# Fitting a minibinder to a sensor histidine kinase

The target is a sensor histidine kinase from Actinomycetes, possibly just one domain of it. The site spans helices, neighboring strands and loops, and a 93-residue minibinder faces it with its helices 3 and 4.

Target sequence: MRAAGLDPTLRVEGTVRPLSPGVELSAYRIVQEALSNVLRHAPGAETGVVLTYTRDALHLRVVNAPAVLPAGPSPGSGHGLTDMRERAAMLGGDLATGPAPDGGYEVTATLPDAPSSTPAPPVPPVPSAPPASGKEPRS

Starting binder: SKKKKKKRIKKLFEELLKLVRNADGDDPESKKKIIKKIKEIMKEIKKLEEDPAEAKFYVSMLESIKNQVKKKPKFNVASILVLIRFLMALFLN

Predicted starting complex, target first:
Amino acid sequence: MRAAGLDPTLRVEGTVRPLSPGVELSAYRIVQEALSNVLRHAPGAETGVVLTYTRDALHLRVVNAPAVLPAGPSPGSGHGLTDMRERAAMLGGDLATGPAPDGGYEVTATLPDAPSSTPAPPVPPVPSAPPASGKEPRS
Amino acid sequence: SKKKKKKRIKKLFEELLKLVRNADGDDPESKKKIIKKIKEIMKEIKKLEEDPAEAKFYVSMLESIKNQVKKKPKFNVASILVLIRFLMALFLN
Repeated sequence: MRAAGLDPTLRVEGTVRPLSPGVELSAYRIVQEALSNVLRHAPGAETGVVLTYTRDALHLRVVNAPAVLPAGPSPGSGHGLTDMRERAAMLGGDLATGPAPDGGYEVTATLPDAPSSTPAPPVPPVPSAPPASGKEPRS
Repeated sequence: SKKKKKKRIKKLFEELLKLVRNADGDDPESKKKIIKKIKEIMKEIKKLEEDPAEAKFYVSMLESIKNQVKKKPKFNVASILVLIRFLMALFLN
């Protein structure tokens, strides 16, 4: 049985699709910051990471069980949480943190990335691509 | 040095990505090669990391990927590639 209600250590949900480079980078950085906090403040804790692909977003979940080993004295609050929130916000997403139901800690983030759904561009007169071939040597 | 050992592990991750990219998710020989490579990476991470909690963390994530390859009749190649790339990025910076 998984301790503290954690899911498997690392998994994907949903249908994998390409993400914009900004979303990919932010996802890695948010998870890195969350995991760095686990290693620093809850060493030895079981930790799960879930990447959930939806039609219009990537959702991240990092959950750790309560610490197994005592952490050393922690100098007040770090800036990692603020950095993670700013990364999500820059993409129009959000990040939430807080205690997990079993006494551990949880970070969740939503990073918008809708790969389709833009209506077809209007036909001229304004910013249309040239009618031929679509690739102009000049532009 | 630690940089040289991480470079070796990076190469093993790149080899793992090639094995998965070229695999059929239900081919037993492809699965066997992938599982062997994952175990090799786990062994090298245990040798590199002096901090048991950090080593345990990365090894547990690799174990999770290995189990997804091993236990499914046909694993999803795209999902496994994402997980490997993600873990590689986490481990290497």

All structures and outcomes here are computed, with effects on binding inferred from modelled complexes rather than measured. Each trial makes substitutions in the reference, meaning the best binder so far, and is compared with it.

## Helix 4 and its neighbors

Problem: What does F86D do in helix 4?

Solution: It ranks far lower. The binder's Phe86 rests against target Tyr28, Val31 and Leu51, while the aspartate variant cannot be placed reliably. Trading a large ring for a short, charged group probably leaves this nonpolar patch poorly covered.

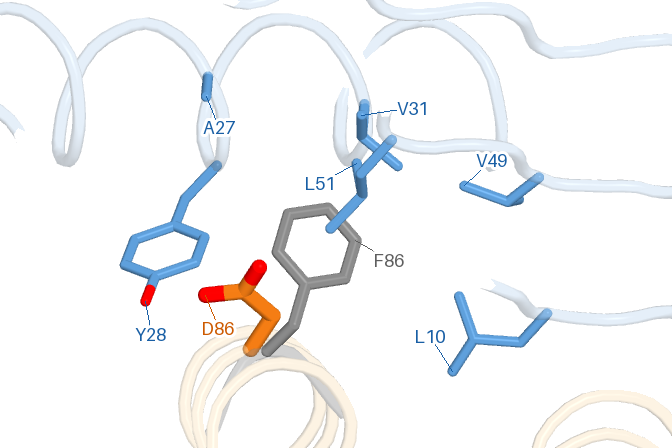
F86D overlaid on the earlier pose near target Tyr28, Val31 and Leu51, with the old side chain gray, the new one orange and target residues blue. Here and below, any dashes link polar atoms that lie close in one sampled model; the discussion ignores those that don't recur across predictions.

Problem: How does S79Q, earlier in the same helix, fare?

Solution: It is predicted to strengthen binding and becomes the reference. Like serine, the binder's Gln79 touches target Val12, but it also hydrogen-bonds to the backbone of Gly14. The longer polar side chain plausibly reaches a partner that serine cannot.

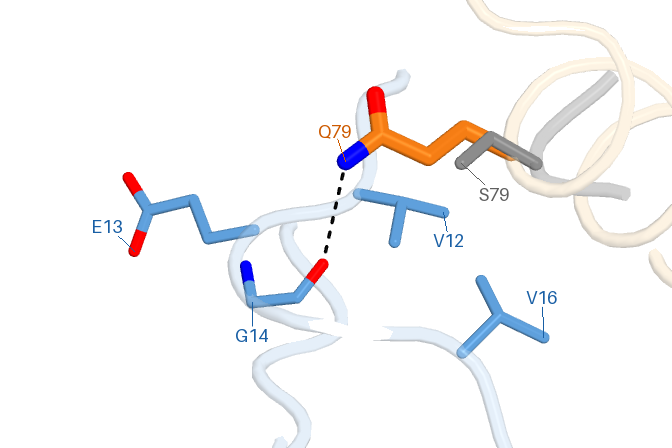
S79Q beside target Val12, Glu13 and Gly14.

Problem: What happens with L83F, also in helix 4?

Solution: The design ranks lower. Binder Phe83 keeps leucine's contacts with target Leu10, Arg11 and Val12 and adds Leu51. However, the pose shifts, and the binder's Ser64 trades its hydrogen bonds to the target backbone at Thr9 and Leu10 for one at Pro8. The ring may be too bulky for the original fit.

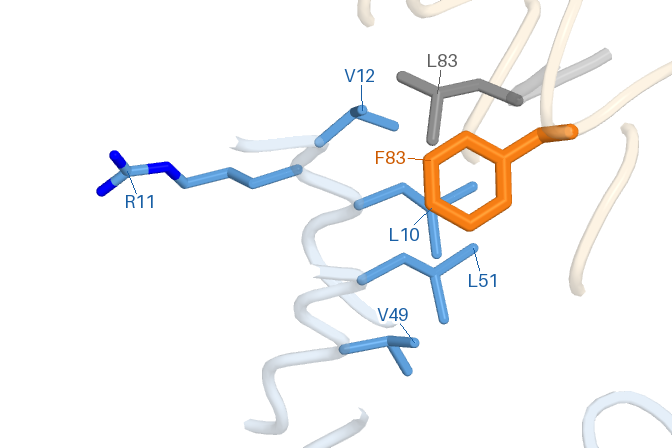
L83F with target Leu10, Val12 and Leu51.

Problem: How does helix 4 respond to L83V+F86T+A89V?

Solution: Predicted binding is much weaker, and no dependable pose emerges. The original binder residues cover target Leu10 through Val12 and the patch around Tyr28. Losing Phe86 is a likely factor, and all three replacements branch near the backbone, which helices tend to disfavor. The trial cannot separate these effects.

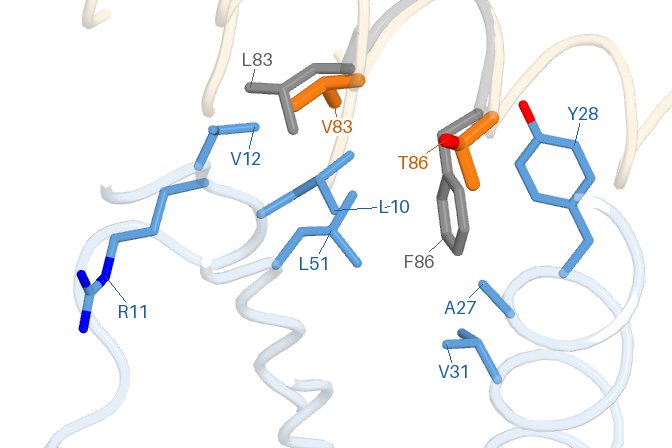
F86T and L83V overlaid on the earlier pose near target Leu10, Tyr28 and Val31.

Problem: What about I65Y+L83Y+R85L, spanning helices 3 and 4?

Solution: This set ranks far lower, leaving the binder's placement uncertain. In the reference, Ile65 and Leu83 both meet target Leu10, while Arg85 has no consistent partner. Two tyrosines might crowd that strand, though no single substitution can be blamed.

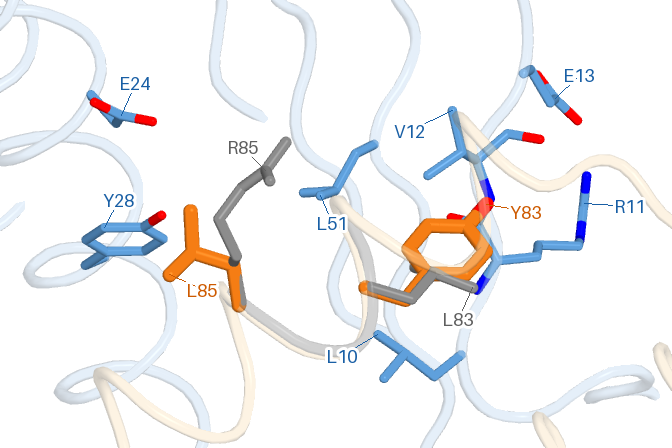
L83Y and R85L overlaid on the earlier pose near target Leu10, Val12 and Glu24.

Problem: Where does Q79Y rank?

Solution: Far below the reference. Binder residue 79 gives up target Val12 and the Gly14 hydrogen bond, and in a shifted pose the tyrosine lies against target Leu35 and Leu39. Reach alone seems insufficient here, as a rigid ring is a poor stand-in for a flexible amide.

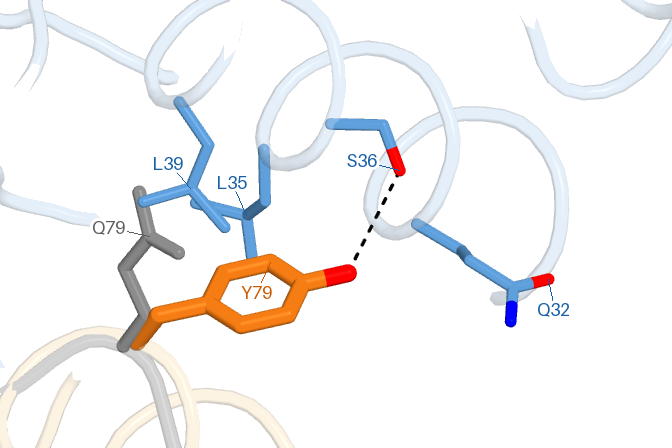
Q79Y near target Leu35 and Leu39, with the old binder overlaid on the new pose.

Problem: What is the effect of A78S, one residue back?

Solution: The ranking barely moves, so the binder keeps Ala78. Both small side chains touch target Val16, suggesting that an added hydroxyl matters little here.

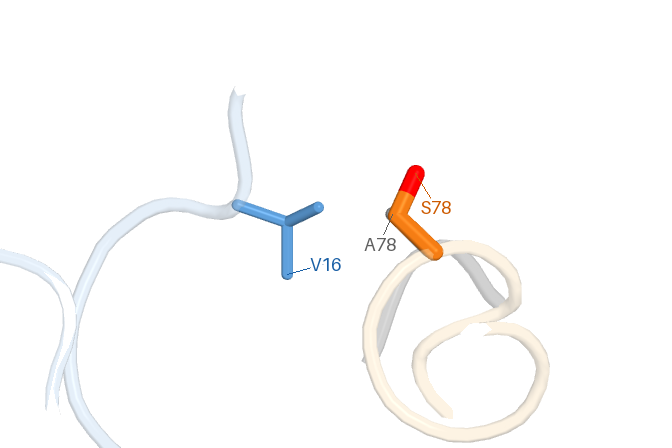
A78S next to target Val16.

## Along the target's strands

Problem: How does S60H+S64W+I65F play out in helix 3?

Solution: It is expected to hurt badly, and the model finds no trustworthy pose. In the reference, Ser60 grazes target Thr9, Ser64 hydrogen-bonds to the backbone of Thr9 and Leu10, and Ile65 leans on Leu10. Three rings may not fit so near the strand, but their individual effects are unknown.

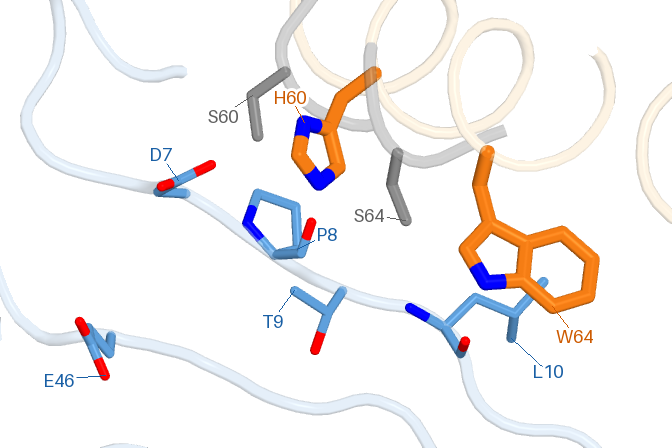
S64W and S60H with target Asp7, Pro8, Thr9 and Leu10.

Problem: What does I65E do by itself?

Solution: It is predicted to weaken binding sharply. The binder's Ile65 contacts target Leu10, whereas the glutamate variant has no reliable placement. A charge may be costly in these nonpolar surroundings, or may disturb the binder's own helix packing.

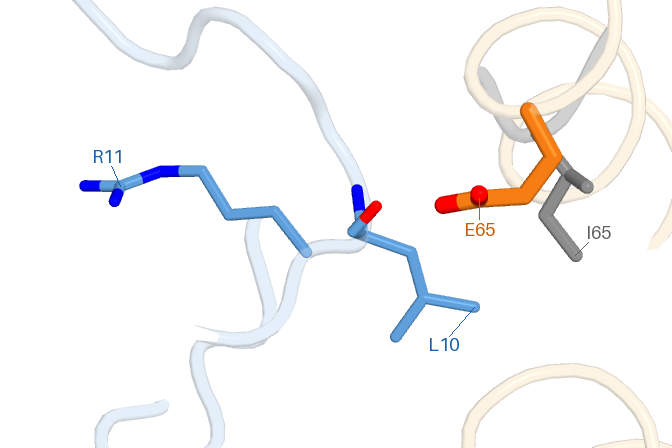
I65E overlaid on the earlier pose near target Leu10 and Arg11.

Problem: Back in helix 4, what comes of V82A?

Solution: It ranks higher and is carried forward. Binder Val82 touches target Val12, Val16 and Tyr53, and alanine retains only Val16. Elsewhere, binder Arg85 gains a salt bridge to target Glu24, and binder Phe57 reaches target Val38 and Leu39. Removing a branched side chain may let the helix settle differently.

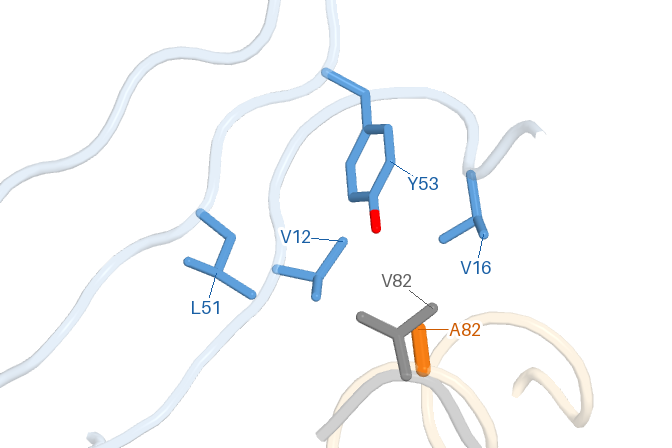
V82A facing target Val12, Val16 and Tyr53.

## The target's loops and the interface rim

Problem: How does K2L+F57I+L83A, spread over helices 1, 3 and 4, compare?

Solution: It is expected to help and becomes the new reference. Binder residue 57 moves from target Leu35, Val38 and Leu39 to Leu6 and Pro8 in a loop. Binder Ala83 keeps only target Leu10, and binder position 2 makes no lasting contact either way.

The binder's Lys56 and Ser60 also gain polar contacts with target Asp7, and Lys56 bonds to the backbone of target Ala4. Smaller side chains may let the binder approach this loop, although the credit belongs to the whole set.

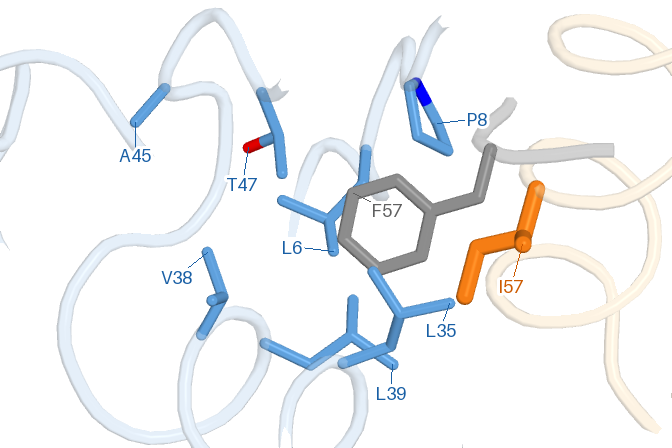
F57I with target Leu6, Pro8, Leu35 and Leu39.

Problem: What follows from I57F+A78D+Q79S, in helices 3 and 4?

Solution: The variant ranks lower. Binder Phe57 returns to the target helix around Leu35, and binder Lys56 loses its loop contacts. Binder Asp78 still touches target Val16, but Ser79 lacks the bond to target Gly14. That loss is consistent with the earlier S79Q result, though any of the three could contribute.

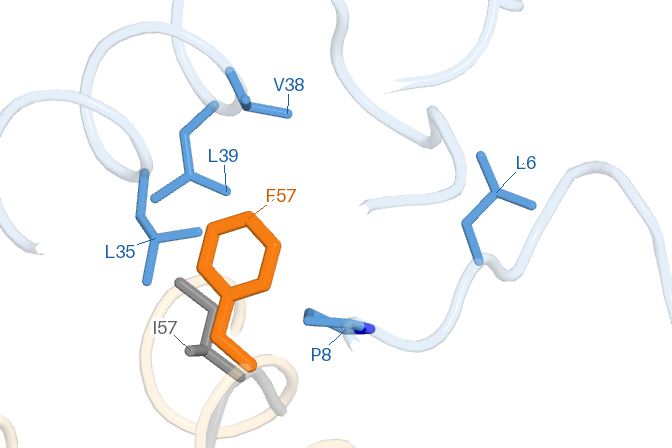
I57F with target Leu6, Pro8, Leu35 and Val38.

Problem: How does helix 4 take A82D?

Solution: Predicted binding is about the same, and alanine stays. Binder Asp82 keeps target Val12 and Val16, both touched by Ala82 in this reference, and hydrogen-bonds to target Tyr53. The salt bridge from binder Arg85 to target Glu24 disappears, so gain and loss may cancel.

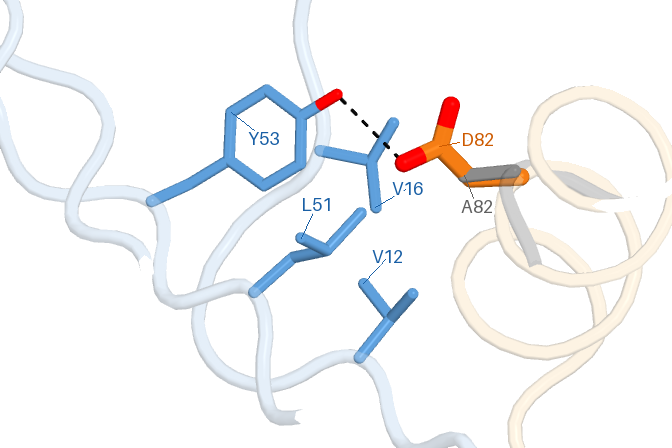
A82D facing target Val12, Val16 and Tyr53.

Problem: What does I9V do in helix 1?

Solution: It ranks about level and is not kept. Neither side chain has a steady contact with the target, and the binder apparently tolerates the slightly smaller residue.

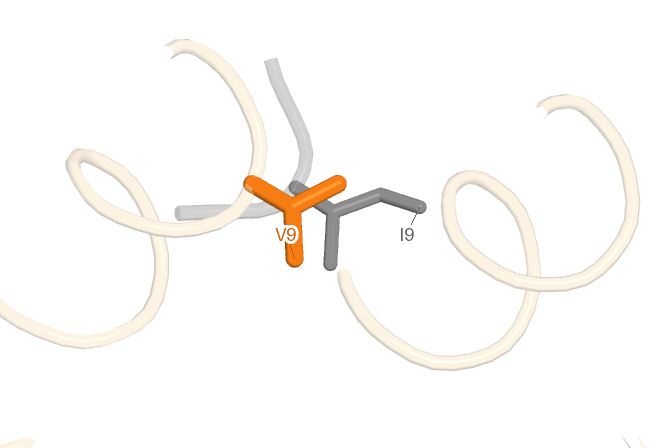
I9V, with no target residue near enough to draw.

Problem: And A53S, near the start of helix 3?

Solution: Little change is predicted, so the reference stands. Alanine and serine both only brush the target loop around Gly5. Binder Lys56 loses its hydrogen bond to target Ala4, which suggests that this bond is dispensable.

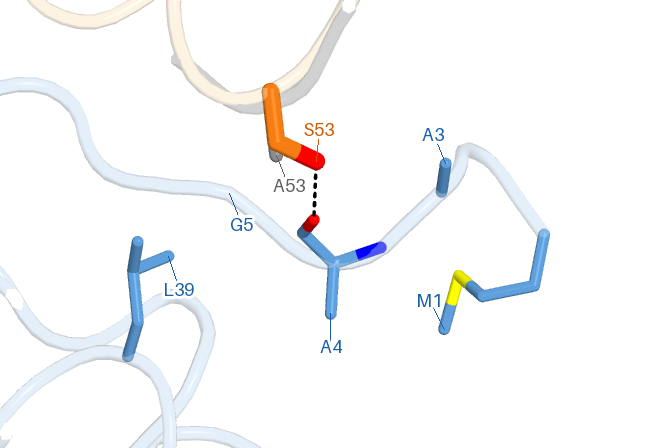
A53S near target Ala3, Ala4 and Gly5.

Problem: What results from M42K+P52A+K56G, in helices 2 and 3?

Solution: It roughly ties with the reference and is not adopted. Binder positions 42 and 52 have no regular target partner before or after. Binder Gly56 gives up the bonds to target Ala4 and Asp7 and merely skims Arg2 and Leu6. Either those bonds add little, or the other substitutions compensate.

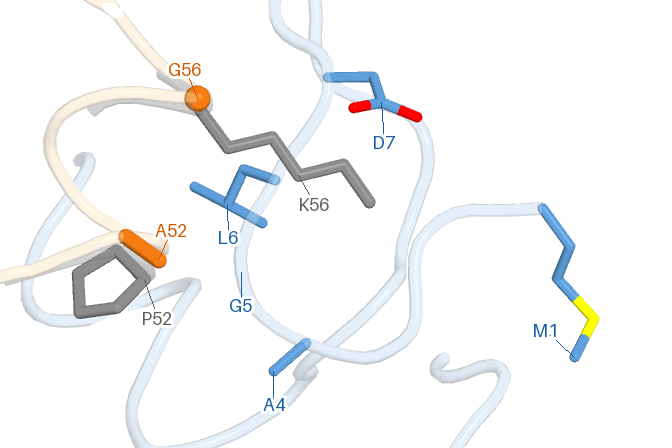
K56G and P52A near target Ala4, Leu6 and Asp7.

Problem: How does K56V fare alone?

Solution: It is predicted to weaken binding. Binder Val56 loses the same bonds and finds no stable partner, while binder Met61 trades target Val49 for Leu35. Since the glycine variant holds its rank without those bonds, their loss may not be the whole explanation. Valine's branched shape could also suit this helix poorly.

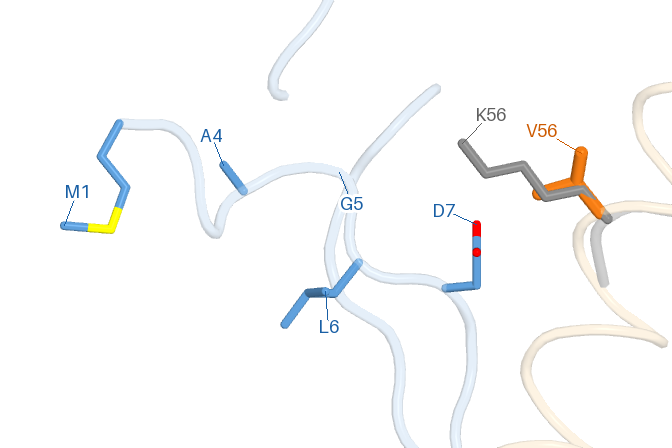
K56V near target Ala4, Leu6 and Asp7.

## The whole interface

The best design carries K2L+F57I+S79Q+V82A+L83A. It ranks far higher than the start, and its interface is predicted with confidence.

Final binder: SLKKKKKRIKKLFEELLKLVRNADGDDPESKKKIIKKIKEIMKEIKKLEEDPAEAKIYVSMLESIKNQVKKKPKFNVAQILAAIRFLMALFLN

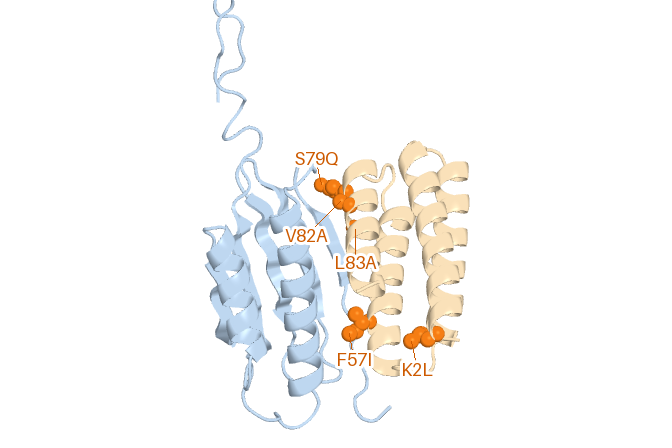
The final complex, with the target pale blue, the binder pale orange and side chains that differ from the start as orange spheres.

The predictions favor a nonpolar center on binder helix 4, with aromatic Phe86 against target Tyr28, Val31 and Leu51, flanked by Ala89 and Leu90. They favor glutamine at binder position 79, reaching the target's Gly14 backbone, and alanine over valine at 82, where aspartate is also tolerated. Binder Arg85 adds a salt bridge to target Glu24.

On helix 3, the favored design sets nonpolar Ile57 and Met61 around target Pro8, while polar Lys56, Ser60, Ser64 and Gln68 bond to the target's loop and strand. Binder Ile57 and the small Ala83 are supported only as part of a combination.

In the binder, the predictions argue against acidic residues at 65 and 86, aromatic rings at 79 and 83, valine at 56, and rings at 60, 64 and 65 together.